Client: The target is an acylphosphatase from Erysipelotrichia: MVRKYYIFKGRVQGVGFRFTMYREATRLNLTGWVKNLYDGDVEACIQGDEQSINRLLKAMQSGHFIRIESMDVEELEVLPSESSFEMKN

The starting binder is a nanobody, numbered sequentially along its chain: QVQLVESGGGLVQAGGSLRLSCAASGFTSRIQYTYWYRQAPGKEREWVAAIDAKNGGTRYADSVKGRFTISRDNAKNTVYLQMNSLKPEDTAVYYCNVKTIDRSLGVTHYWGQGTQVTVSA

Folding the sequences together gives this model.
């Protein structure tokens, strides 16, 4: 069980990124949230099994219109009470 | 206590220059990014520029590229926005936003009160 914060850079807005992540994170029993930044990046907190997080990231890179050019990653303390993955506005 | 104080706004003629400052104090969490945003009356807030606190990398909105420069003075804990070749369309309240990250608290955004920039034709 790990919690990680990401900033995704590239072709990540206007391409279904948040919905794709919401769907795949829910399927993989991951919790957290995803939100567009005004500068064109996408930020997310993703919590769960580390192998499942890696599967999520691989699935995001396979999106037809999505192109992740780079990402910043930070580790956070786990939030044990978090039970869902949310799309934030 | 965390404080962000913007300064440097004012009235300027089109084609002129201004330098905005965002002085930061009281931060205990690591600063990840500092941003400038602006908001004209009746419009949505828009992003203008960003500087990465770790590597100094900068990014700009297309509408300001080549005219505006974001920079940082670590000794003064201050981020600047140099605005050149100003246009009436640049008229807005300019806001400083600092994003911090902490292992326990997570991501936090801090906003200043804003400084008015008015560009006359």

Where do they meet?

Consultant: On the target's strands around Y5, I7, K9, E43, D72 and E74, and its loops around Y38, D39, L76 and E77. All three CDRs take part, while the binder's framework residues Y37 and W47 rest against the target's Y38. Structures and outcomes here are computed, not measured. Each trial is compared with the template, the best design so far.

Client: How does I101→N affect affinity for the target?

Consultant: Predicted affinity falls sharply. The binder's I101, in CDR3, lies against the target's Y5, E74 and L76. The variant has no reliable pose, but a polar amide probably suits that largely greasy patch poorly.

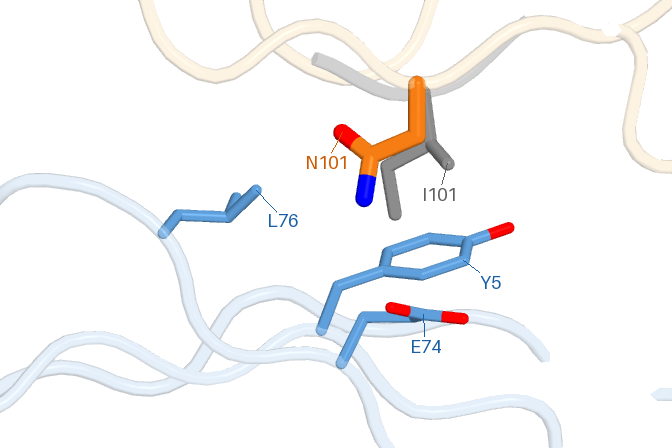
I101→N overlaid on the template's pose near target Y5, E74 and L76, with the old side chain gray, the new orange and the target's residues blue. Only one of the repeated predictions is pictured each time, with dashes for its possible hydrogen bonds; the text goes by what most predictions agree on, which may be fewer bonds.

Client: Is binding worse or better with Q32→R?

Consultant: Neither; it is predicted to be about the same. This CDR1 glutamine only grazes the target's Y5, I7 and E74. Arginine forms a salt bridge with target D72, but the binder's I101 loses its packing on L76, perhaps cancelling the gain. The template stays.

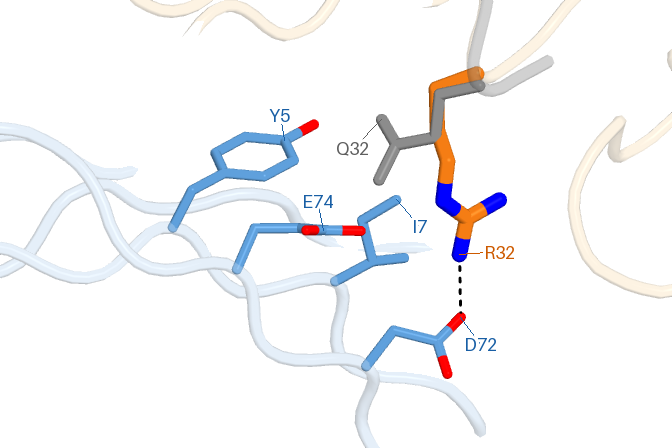
Q32→R beside target Y5, I7, D72 and E74.

Client: Characterise the effect of R30→K/R103→K.

Consultant: Unfavourable: modelled binding suffers. In CDR1, R30 forms a salt bridge with target E74; in CDR3, R103 makes a backbone-to-backbone hydrogen bond with target E77. Both lysines keep the positive charge, yet the pose becomes uncertain. Neither mutation can be blamed individually.

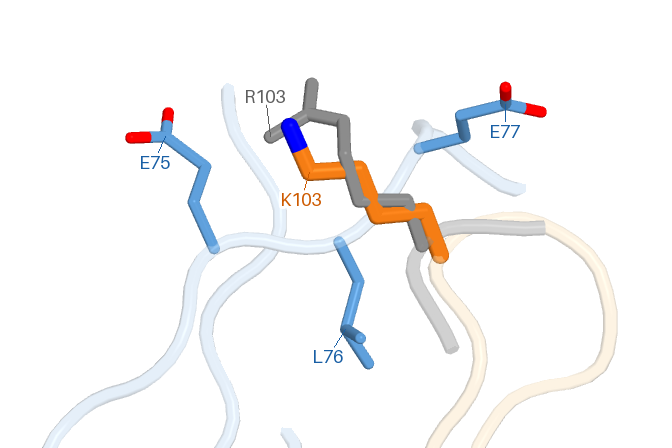
R103→K beside target E75, L76 and E77.

Client: What does R103→L do to affinity?

Consultant: Expected affinity drops steeply. Leucine could in principle keep the backbone bond to target E77, but no dependable pose emerges. A branched, purely hydrophobic side chain may be a poor neighbour for the target's acidic E75 and E77.

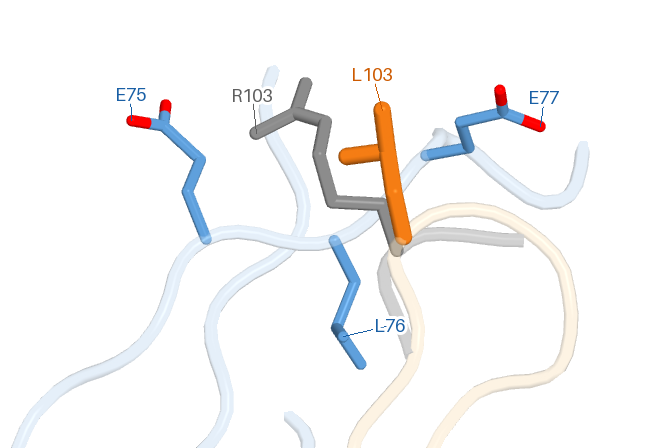
R103→L beside target E75, L76 and E77.

Client: Does R30→P make binding worse or better?

Consultant: Worse, by prediction. Proline cannot make the salt bridge to target E74, and it restricts the CDR1 backbone. Either could matter; the pose is too uncertain to say.

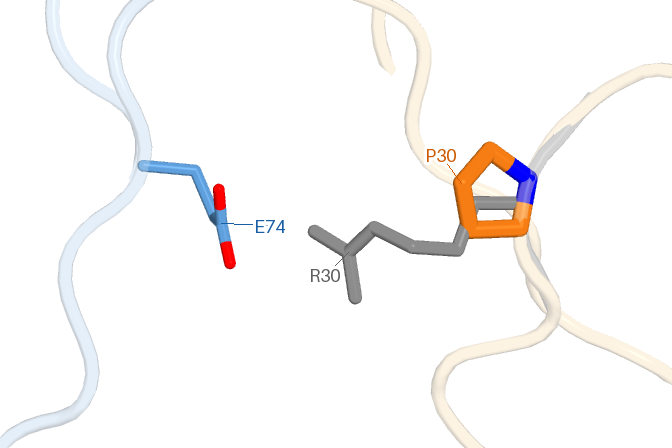
R30→P beside target E74.

Client: How would you characterise R103→Y/H109→N?

Consultant: Favourable: predicted binding improves, and this becomes the template. Y103 keeps the backbone bond and adds packing against the target's E75, L76 and E77. Also in CDR3, H109 only brushed target E43, and asparagine makes no lasting contact.

Elsewhere, the binder's K54 gains a salt bridge to E74, while its Y33 and K99 lose hydrogen bonds to K9 and Y5 respectively, and I101 slips off L76. The tyrosine's packing is a plausible cause of the gain, but this trial cannot separate the mutations.

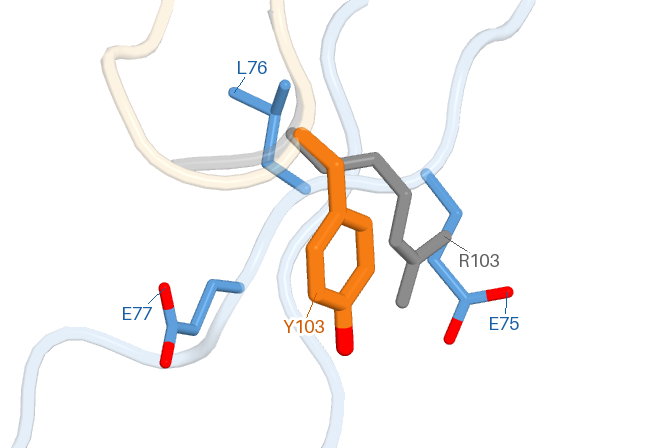
R103→Y beside target E75, L76 and E77.

Client: Evaluate the effect of Y103→N on affinity.

Consultant: Computed affinity decreases greatly. The backbone bond to target E77 survives, but the packing along E75, L76 and E77 disappears. That bond alone is apparently not enough.

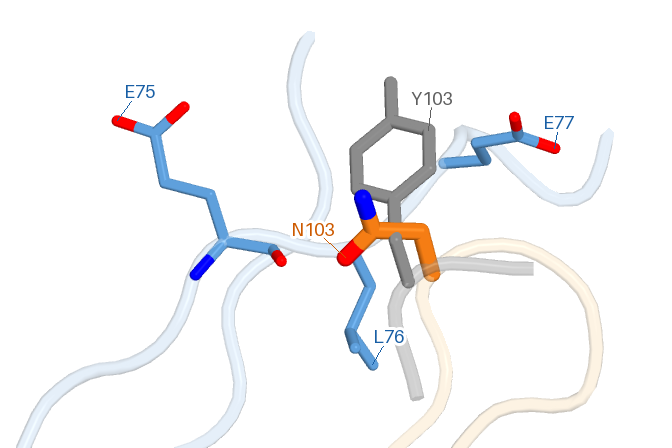
Y103→N beside target E75, L76 and E77.

Client: Worse or better with D52→N/Y103→P?

Consultant: Predicted to be worse. In CDR2, N52 replaces a close approach of like charges with a hydrogen bond to target D72. P103 retains a backbone bond to target E77 but loses the ring's packing. That loss may outweigh any relief at D72, though the two effects are entangled.

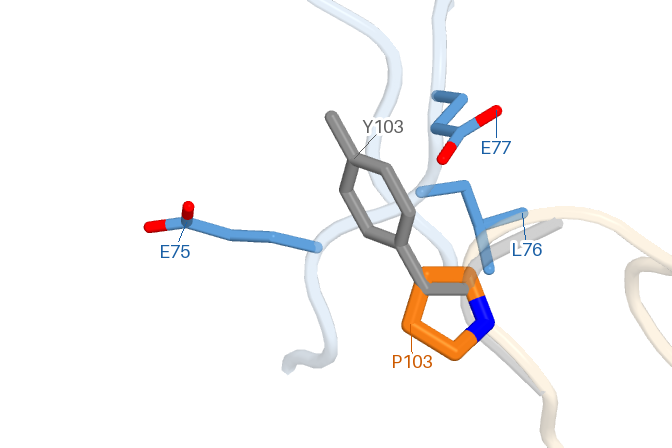
Y103→P beside target E75, L76 and E77.

Client: What is the effect of Y33→I on binding?

Consultant: Neutral: modelled binding is essentially unaltered. This CDR1 tyrosine sits against target I7 and hydrogen-bonds to D72, whereas isoleucine scarcely reaches I7. The binder's K54 also loses its bridge to E74, but its R59 and I101 gain packing on D39 and L76 respectively, which may compensate. The template keeps tyrosine.

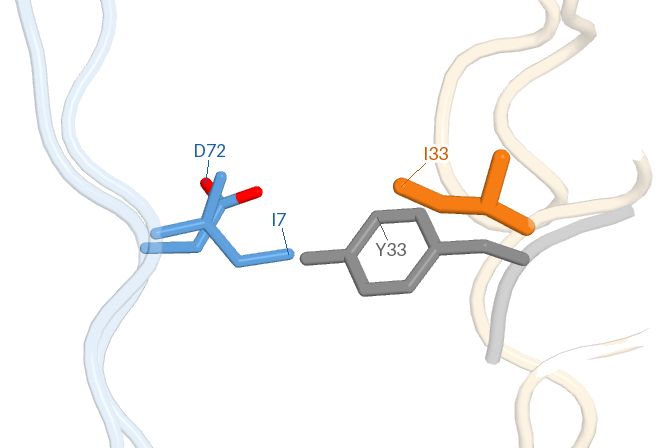
Y33→I beside target I7 and D72.

Client: How does affinity respond to Q32→G/Y103→K?

Consultant: There is no discernible effect on predicted affinity, so neither is adopted. Glycine gives up a faint touch on target E74. Lysine keeps the backbone bond to target E77 but loses the tyrosine's packing. Its charge might suit the nearby glutamates, or glycine might offset a loss; the contacts don't explain the tie.

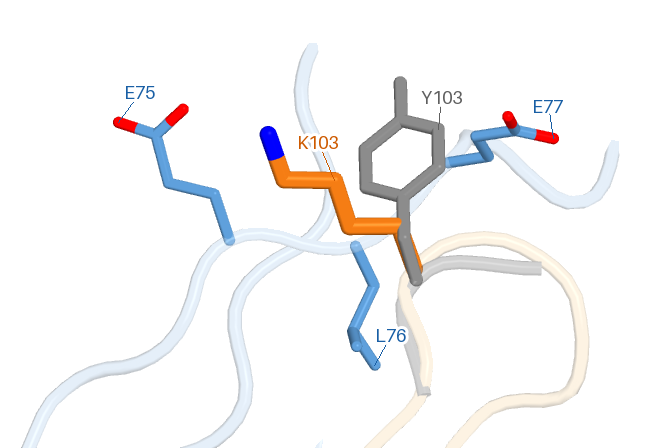
Y103→K beside target E75, L76 and E77.

Client: Is R59→G/Y103→F worse or better?

Consultant: Much worse in the prediction, with no trustworthy pose. R59, in CDR2, lies near the target's like-charged K9, but forms salt bridges with D39 and D41 and a hydrogen bond to D39's backbone. Glycine can make none of those side-chain bonds, while phenylalanine removes only the hydroxyl at 103. I suspect the arginine matters more, but neither mutation is isolated.

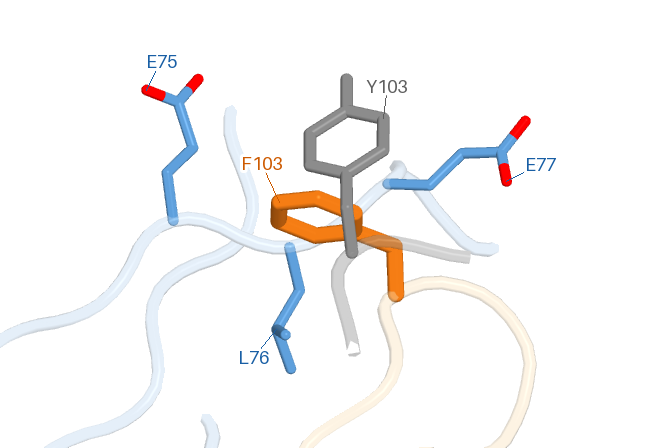
Y103→F overlaid on the template's pose near target E75, L76 and E77.

Client: Characterise G106→N.

Consultant: Strongly unfavourable for predicted binding. This CDR3 glycine hardly touches target L76, and the variant has no convincing pose, so contacts offer little explanation. The loop may need glycine's backbone freedom, or lack room for a side chain.

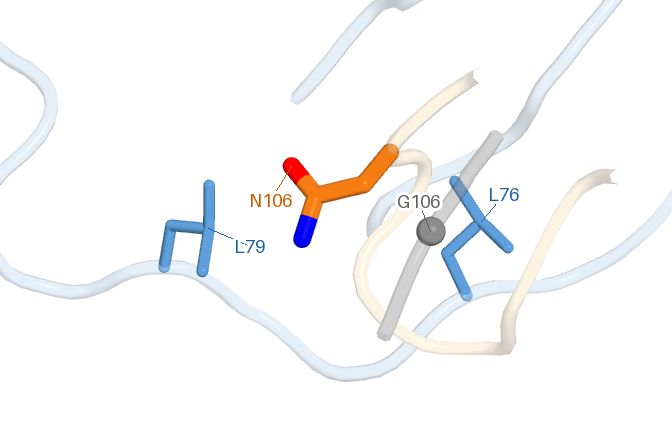
G106→N overlaid on the template's pose near target L76 and L79.

Client: What happens to affinity with V107→P?

Consultant: Predicted affinity increases, making this the new template. The CDR3 valine packs against target Y5; proline keeps that contact and adds the target's W33. Proline rings often sit well against aromatic faces, and this one may also steady the loop.

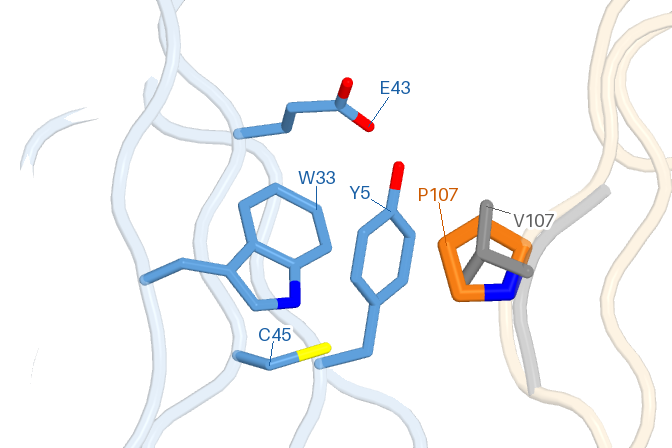
V107→P beside target Y5, W33, E43 and C45.

Client: Is binding worse or better with Y33→D?

Consultant: Worse, as modelled. In this template the binder's Y33 packs on target I7 and hydrogen-bonds to K9 and D72. Aspartate keeps only a marginal touch on I7. Since isoleucine was tolerated with similarly little contact, the likelier problem is a negative charge near hydrophobic I7 and acidic D72.

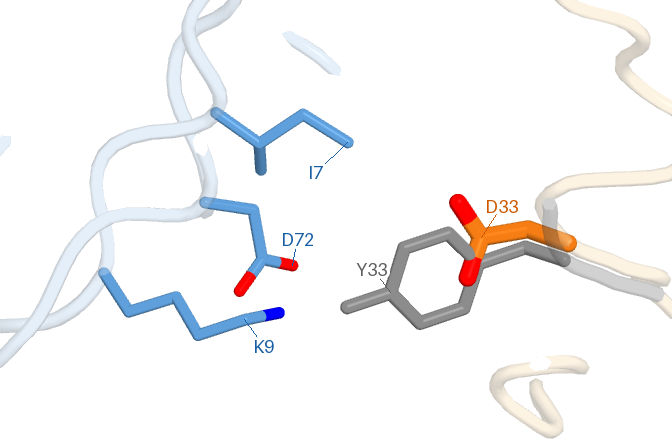
Y33→D beside target I7, K9 and D72.

Client: How would you describe the effect of Y103→R?

Consultant: Unfavourable: expected binding suffers. Restoring arginine keeps the backbone bond and some packing on target E77, but gives up E75 and L76. With the binder's N109 left in place, this isolates a benefit from tyrosine, probably through its broader contact.

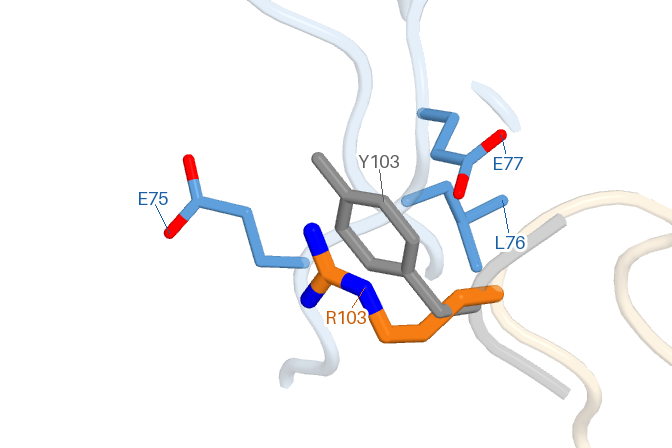
Y103→R beside target E75, L76 and E77.

Client: Evaluate Q32→L for affinity.

Consultant: Computed affinity increases, and the mutation is kept. Glutamine merely skims the target's Y5, I7, D72 and E74, while leucine settles against Y5. Nonpolar contact with that ring seems more useful than the salt bridge arginine made earlier.

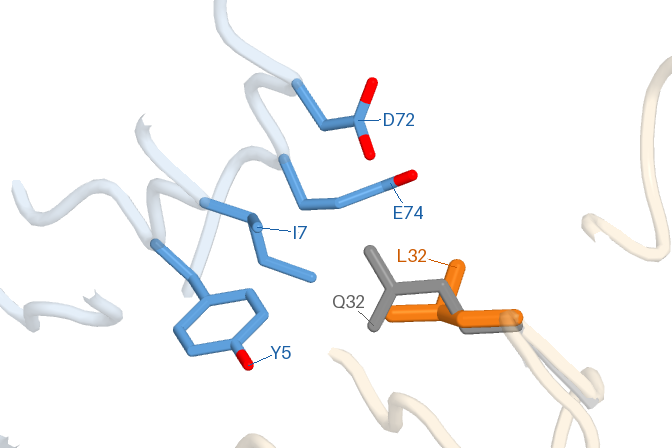
Q32→L beside target Y5, I7, D72 and E74.

Client: Which design is best overall?

Consultant: That last one, carrying Q32→L/R103→Y/V107→P/H109→N. It has a confidently modelled interface and is predicted to bind far better than the start: QVQLVESGGGLVQAGGSLRLSCAASGFTSRILYTYWYRQAPGKEREWVAAIDAKNGGTRYADSVKGRFTISRDNAKNTVYLQMNSLKPEDTAVYYCNVKTIDYSLGPTNYWGQGTQVTVSA

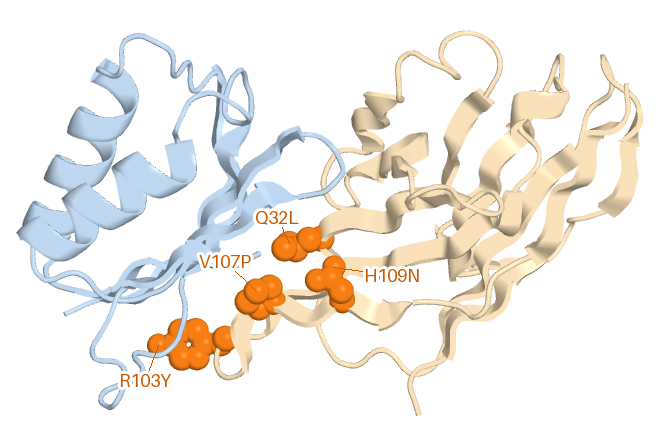
The final complex, with the target pale blue, the binder pale orange and side chains that differ from the start as orange spheres.

Client: So what does this target want from a binder?

Consultant: The predictions favour nonpolar packing around the target's Y5, supplied by the binder's L32, I101 and P107, with the proline also reaching W33. At binder position 103 they favour tyrosine, lying along target E75 to E77 while its backbone bonds to E77. The separate value of N109 is unknown.

Around that core, the binder's R30 pairs with target E74, R59 with D39 and D41, and K99 with E43, while S104 hydrogen-bonds to E77. The binder's Y37 and W47 cover target Y38. Those framework contacts, K99 and S104 were never varied. Binder position 33, beside target I7, accepts tyrosine or isoleucine.

The predictions argue against asparagine at binder positions 101, 103 or 106, leucine or arginine at 103, aspartate at 33, proline at 30 and, less certainly, losing R59. On this acidic surface, an extra salt bridge alone is no assurance of better predicted binding; the gains all come with added packing.